# Side-chain swaps in a minibinder against a Micromonosporaceae polyketide cyclase

Target, a polyketide cyclase from Micromonosporaceae: MSITERIVRAPADRVYGVLSDGWTYSDWVVGTTHVRDVDEGWPRAGTRLHHKAGPWPASVKDRSESLECEPGRMLRLKVHLWPLGAGEVRFTLDELDAGATRVTMQEQFTDGPMIGARNKVGDVFLHYRNAEVLRRLADLAERRQR

Starting binder: DDDDDDRVVRDLYFLFRRAAEYVIENDSSLNAEDVRLLRELLSSGASYRTAVLRFFALLIIFASQ

The two are predicted to dock like this:
Amino acid sequence: MSITERIVRAPADRVYGVLSDGWTYSDWVVGTTHVRDVDEGWPRAGTRLHHKAGPWPASVKDRSESLECEPGRMLRLKVHLWPLGAGEVRFTLDELDAGATRVTMQEQFTDGPMIGARNKVGDVFLHYRNAEVLRRLADLAERRQR
Amino acid sequence: DDDDDDRVVRDLYFLFRRAAEYVIENDSSLNAEDVRLLRELLSSGASYRTAVLRFFALLIIFASQ
């Protein structure tokens, strides 16, 4: 399980606005080349993003699915991290004041070769990757006007 | 498209590089042969794409030990 946090200089509703705009995911999710389609009602539970993940020749058409959401507060996703496996990501938004939100990203593998891994390089890579994900999310949320 | 793929490859490469350098410098549990393998991957002269694919393969190998 990986836990990464960042203070975002925006209200929680603005941060959630980025999470709820499925067409932005290629802009802030490191590893996604582009979004092909977004189910109507994203990110309600059961809706999906259809995207391309990974570089050639390991690139695949893939989808991410919302498992649970609480608008303005939380989003839980099932994701595919090919070739490393499948996992779940939980974003939690704690508004600290009207201009700042603590965003917590929790990620764990649920299927594949990385389950129970003791791979330090992989752990550090995922931490740095997730920190960059949050940095990009912050950039989008801080510039967004809804 | 090709520009988006190149961007993703560069992003992944530099994150792998950071992680490998950190682990080499800070994780005493790596044996000398694992350190040599990581250094060779970092310095191979391969394209960013080839280096990223090799890093993914290495992560899977390390996870399976």

All structures and binding effects here come from computation rather than measurement.

## Y22K

The binder's Tyr22, in helix 1, packs against the target's Val124. With lysine there, predicted binding is about the same, so the starting sequence remains the working design. Lys22 still meets Val124, which suggests that its hydrocarbon stem can stand in for the ring.

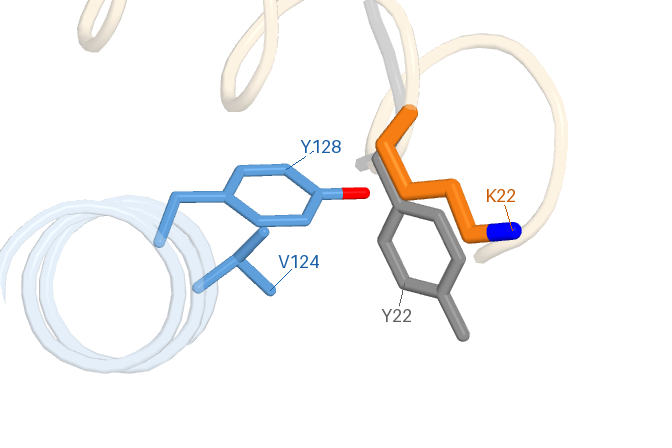
Y22K beside target Val124 and Tyr128, with the old side chain gray, the new one orange and target residues blue. In every panel, a dashed line is a polar contact in that particular model; the description keeps to bonds found in a majority of the models.

## R18L/A20E

In binder helix 1, Arg18 lies against the target's Tyr128, while Ala20 only grazes target Val121. This mutant underperforms in silico and is dropped. Both new residues keep those contacts, and binder Asp27 even gains a salt bridge to target Lys120, so the contacts do not explain the decline.

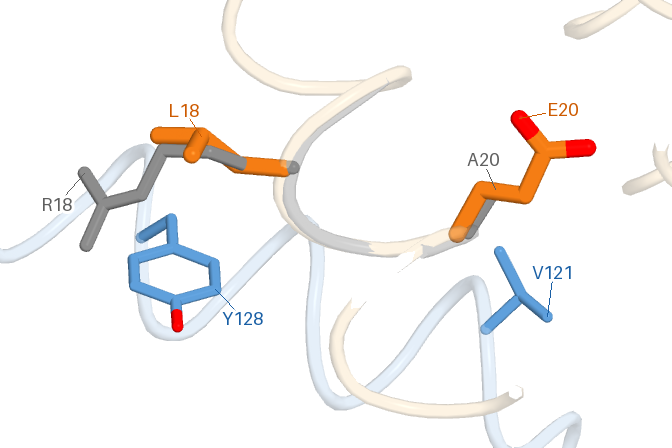
R18L/A20E with target Val121 and Tyr128.

## D5E/F16R

Binder Asp5, early in helix 1, touches target Pro55 and hydrogen-bonds to the backbone of target Trp56. Further along, Phe16 rests on the target's Phe125. The pair of swaps is predicted to boost binding and enters the working design.

Glu5 preserves both contacts and also packs on Trp56. Arg16 still meets Phe125, which binder Phe56 now engages as binder Leu12 eases away. Glutamate's longer reach may help, but neither swap is tested alone.

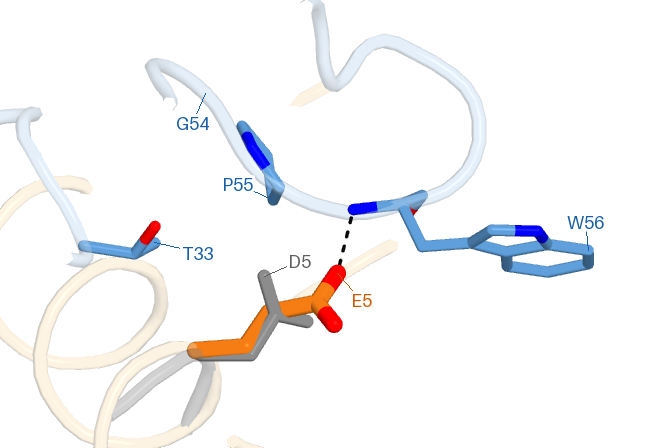
D5E with target Thr33, Gly54, Pro55 and Trp56.

## S64N

Ser64, at the end of binder helix 3, has no lasting contact with the target. The calculation rates the mutant about level with the working design, which stays unchanged. Asn64 makes no steady contact either, as fits a polar exchange outside the interface.

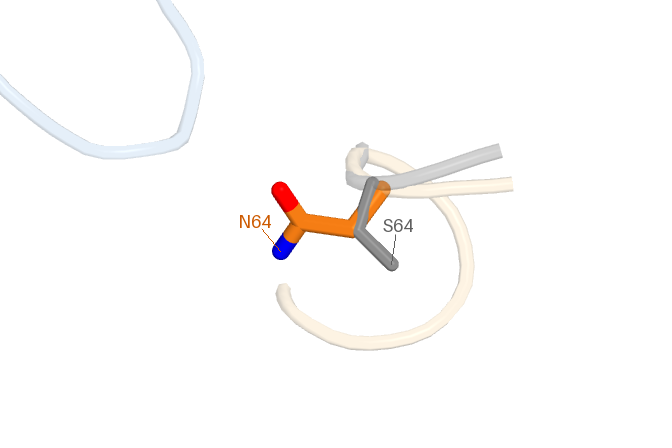
S64N, with no target residue near enough to draw.

## L12Y/S28P

Leu12 of binder helix 1 brushes the target's Val30, Pro55 and Phe125, while Ser28 sits in a binder loop without a steady partner. Predicted binding is much weaker, and the mutant is set aside.

Tyr12 packs on target Trp82 and Phe125, and Pro28 stays free. Binder Arg49 loses its hydrogen bond to the target's Trp56 backbone, while binder Phe55 and Phe56 lose target Val121 and Phe125, respectively. In this sequence, the swaps may unseat helix 3.

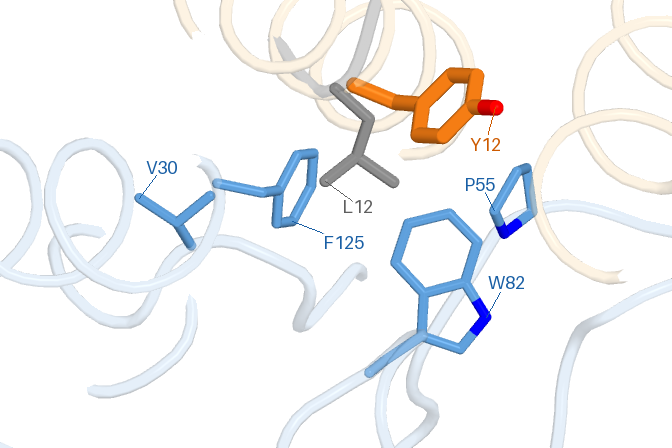
L12Y among target Val30, Pro55, Trp82 and Phe125.

## D34K

Asp34, in binder helix 2, makes no stable contact with the target. The lysine mutant is superior by the score and becomes the working design.

Lys34 also stays off the interface. Elsewhere, binder Arg49 gains a hydrogen bond to the backbone of target Pro55, and binder Glu5 lets go of target Trp56. The benefit is presumably indirect, perhaps from a better charge balance in an acid-rich binder.

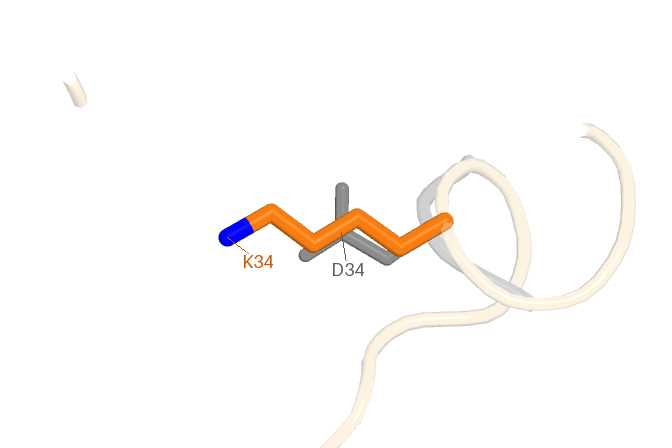
D34K, with no target residue within drawing range.

## D11Q/L12I

Binder Asp11 forms a salt bridge with the target's Arg136, and its helix 1 neighbor Leu12 lightly touches target Val30, Pro55 and Phe125. The calculation disfavors this mutant, so it is not kept.

Gln11 packs on Val30 and Ile12 on Phe125, but the salt bridge disappears, as does binder Arg49's bond to Pro55. Removing the charge opposite Arg136 is a plausible cost, though the two swaps cannot be separated.

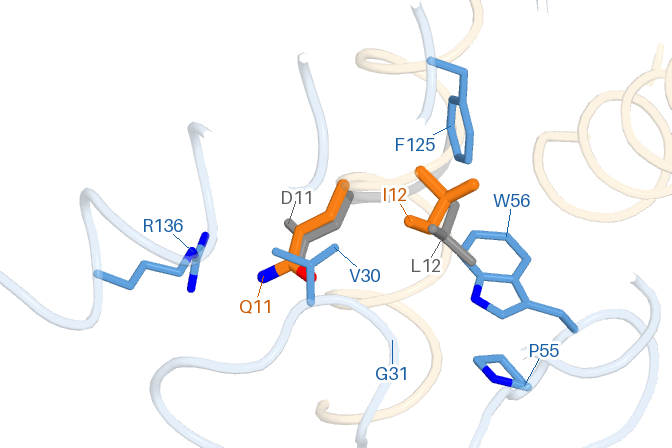
D11Q/L12I with target Val30, Pro55, Phe125 and Arg136.

## V9S/L12V/V52A/L53E

Binder Val9 in helix 1 and Val52 and Leu53 in helix 3 all pack on target Pro55, with Leu53 also covering target Trp56. Binder Leu12 skims the edge of this patch. The mutant is far inferior by the score and is discarded.

Ala52 retains Pro55 and Val12 meets target Phe125, but Ser9 and Glu53 make only glancing contacts. Smaller or polar side chains probably cover the target's proline and tryptophan rings poorly.

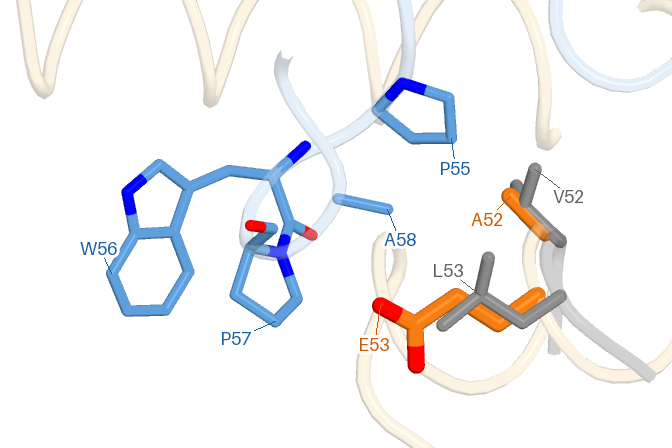
V52A/L53E beside target Pro55, Trp56 and Pro57.

## E5M/R49T/F56V/L59M

Binder Glu5 now touches target Pro57. In binder helix 3, Arg49 packs on target Pro55 and bonds to its backbone, and Phe56 lies against target Pro83, Leu84 and Phe125. Binder Leu59 contacts target Val121 and Gly122, with a backbone hydrogen bond to Asn119.

These swaps are predicted to diminish binding sharply and are left behind. No reliable binding arrangement emerges, so the new contacts are unknown. Losing arginine's reach and phenylalanine's broad surface together may be too much.

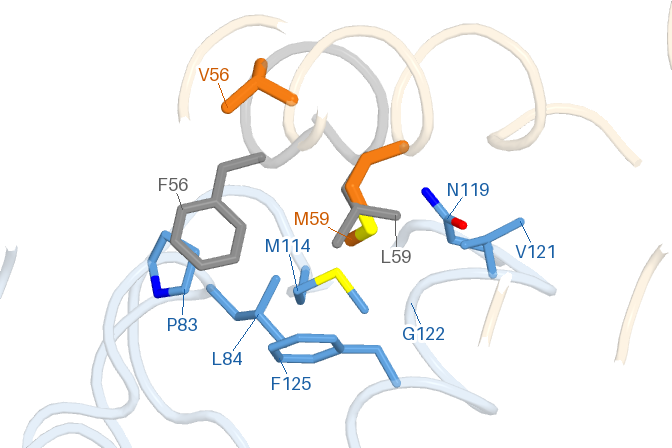
F56V/L59M with target Pro83, Leu84, Asn119, Val121 and Phe125.

## A19T/D27G/L53S/I60L

Binder Ala19, in helix 1, nestles against target Val124, Phe125 and Tyr128, and the binder's loop residue Asp27 touches target Lys120. In binder helix 3, Leu53 covers target Pro55 and Trp56, and Ile60 meets target Leu84 and Pro113. The mutant underperforms badly in silico and is not retained.

Thr19 trades Tyr128 for target Val121, while Gly27, Ser53 and Leu60 have no steady partners. Lost packing at several sites is the likely cause.

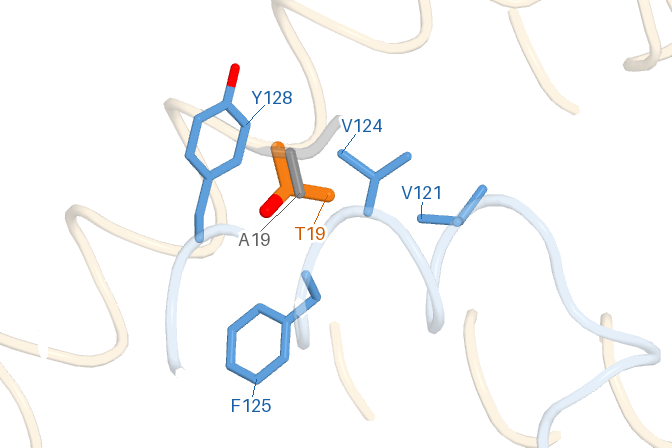
A19T against target Val121, Val124, Phe125 and Tyr128.

## F55H/F56R

In binder helix 3, Phe55 packs on target Val121 and Phe125, and Phe56 on target Pro83, Leu84 and Phe125. This mutant is strongly disfavored by the calculation, and the working design stands. Its placement on the target is uncertain. The patch is nonpolar, so it probably offers little compensation for stripping water from histidine or charged arginine.

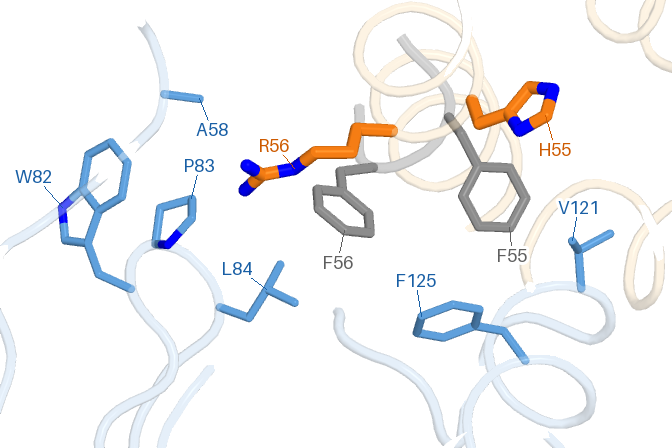
F55H/F56R with target Pro83, Leu84, Val121 and Phe125.

## E5R/D11A/L15M/D27N

Binder Glu5 touches target Pro57, Asp11 pairs with target Arg136, and Asp27 meets target Lys120. Leu15, midway along binder helix 1, packs on target Phe125, Tyr128 and Arg129. Predicted binding is far weaker, so none of the swaps is adopted.

The model finds no dependable docking position. Removing three acids, two of them beside positive target residues, may spoil the charge match, although Met15 could also contribute.

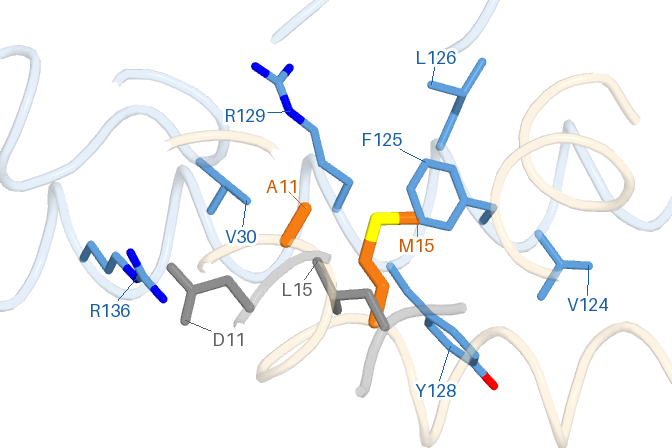
D11A/L15M laid onto the earlier design's pose, with target Phe125, Tyr128, Arg129 and Arg136.

## R18F

Arg18 of binder helix 1 rests on target Tyr128. The phenylalanine mutant is markedly inferior by the score and is rejected.

No trustworthy complex is obtained, leaving the cause unclear. Since the mutant carrying Leu18 also fell behind, this position may need arginine's charge or flexibility more than extra nonpolar surface.

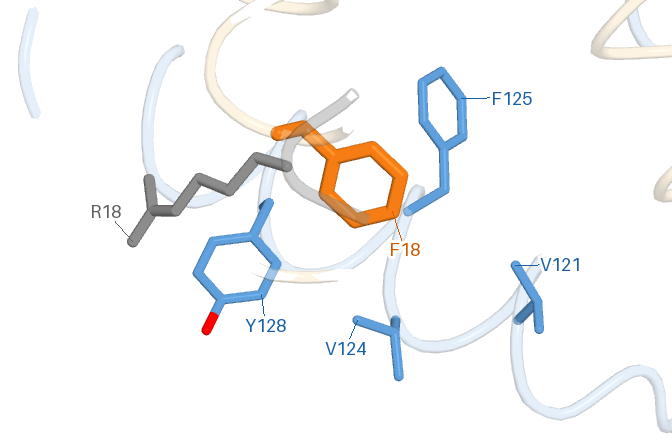
R18F near target Val121, Val124, Phe125 and Tyr128.

## E5D/Y22H/L53N/F56M

In binder helix 1, Glu5 touches target Pro57, and Tyr22 now packs on target Val124 and Tyr128. In binder helix 3, Leu53 covers target Pro55 and Trp56, and Phe56 spans target Pro83, Leu84 and Phe125. Together the swaps are predicted to diminish binding greatly, and they go no further.

Asp5 regains its bond to the Trp56 backbone, and His22 adds one to Tyr128. However, Asn53 disengages and Met56 keeps only Pro83. The new hydrogen bonds apparently cannot offset the lost nonpolar packing.

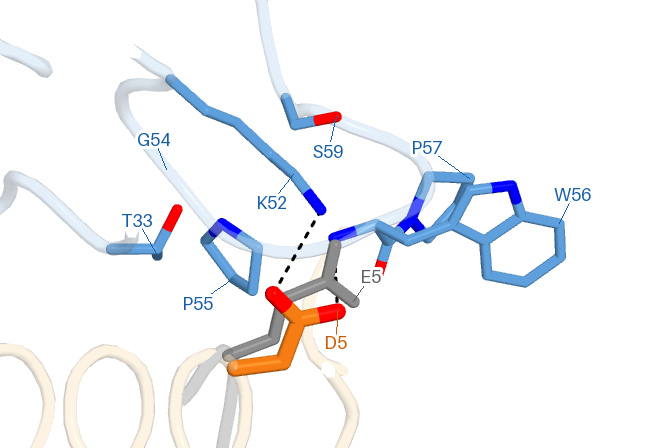
E5D with target Gly54, Pro55, Trp56 and Pro57.

## G45R

Gly45 lies in the binder loop before helix 3, without steady target contact. The mutant performs about equally in silico, so the working design keeps glycine.

Arg45 finds no partner. Binder Glu5 and Arg7 gain hydrogen bonds to the backbones of target Trp56 and Ser26, respectively, while binder Arg49 loses its bond to target Pro55. These shifts appear to matter little on balance.

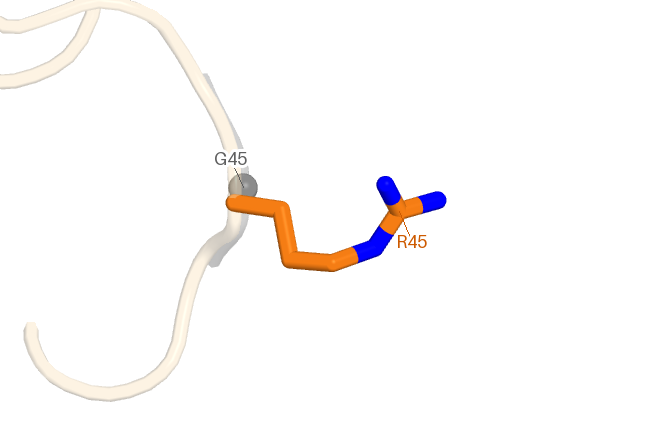
G45R, with no target residue close enough to show.

## L12Y/S28P/L30I/Y48R

Binder Leu12 only brushes target Val30, Pro55 and Phe125. The binder's loop residues Ser28 and Leu30, and Tyr48 in helix 3, lack steady target contacts. This mutant outperforms the working design in silico and replaces it.

Tyr12 now packs on target Val30, Gly31, Pro55 and Phe125, apparently filling space that leucine left open. The other new residues stay off the interface. Yet L12Y/S28P fared very poorly earlier, when Tyr12 met target Trp82. L30I, Y48R or the intervening D34K may let the ring settle differently, but no mutant isolates the cause.

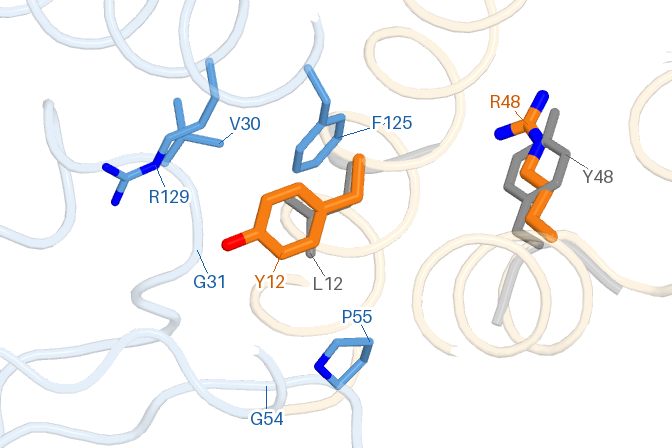
L12Y/Y48R with target Val30, Gly31, Pro55 and Phe125.

## The resulting design

The best design overall carries D5E/L12Y/F16R/S28P/L30I/D34K/Y48R. It is far superior to the start by the score, and its interface is predicted with confidence.

Final binder: DDDDEDRVVRDYYFLRRRAAEYVIENDPSINAEKVRLLRELLSSGASRRTAVLRFFALLIIFASQ

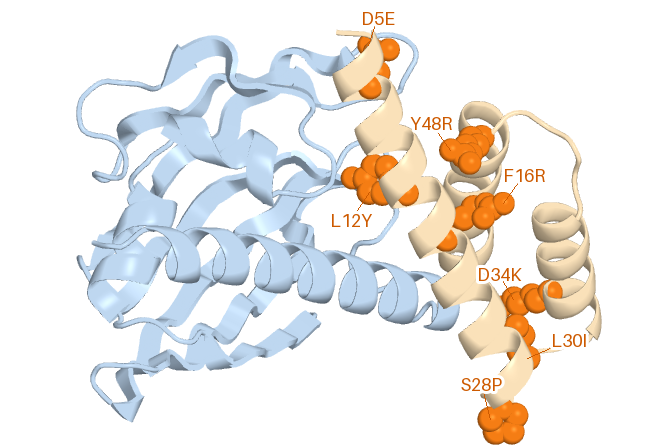
The whole final complex, with the target pale blue, the binder pale orange and side chains that differ from the start as orange spheres.

## What this target wants

The predictions favor broad nonpolar coverage of the target's Val121, Val124, Phe125 and Tyr128. Binder helix 1 supplies Leu15, small Ala19 and Val23, while helix 3 supplies Phe55, Phe56 and Leu59, extending to target Pro83 and Leu84. Binder Val9 and Leu53 cover target Pro55 and Trp56. Tyrosine at binder position 12 can bridge the two patches, but is favored only in a suitable surrounding sequence.

Around this core, the favored designs keep binder Asp11 opposite target Arg136, Arg18 against target Tyr128, and Arg49 within reach of the target's Pro55 backbone. Binder positions 22, 45 and 64 tolerate the single swaps tried, and Lys34 shows that a residue outside the interface can improve predicted binding.

The calculations argue against phenylalanine at binder position 18. They also discourage polar residues at 53 and 55, replacing Phe56, and neutralizing Asp11, although these warnings rest on mutants with several swaps at once.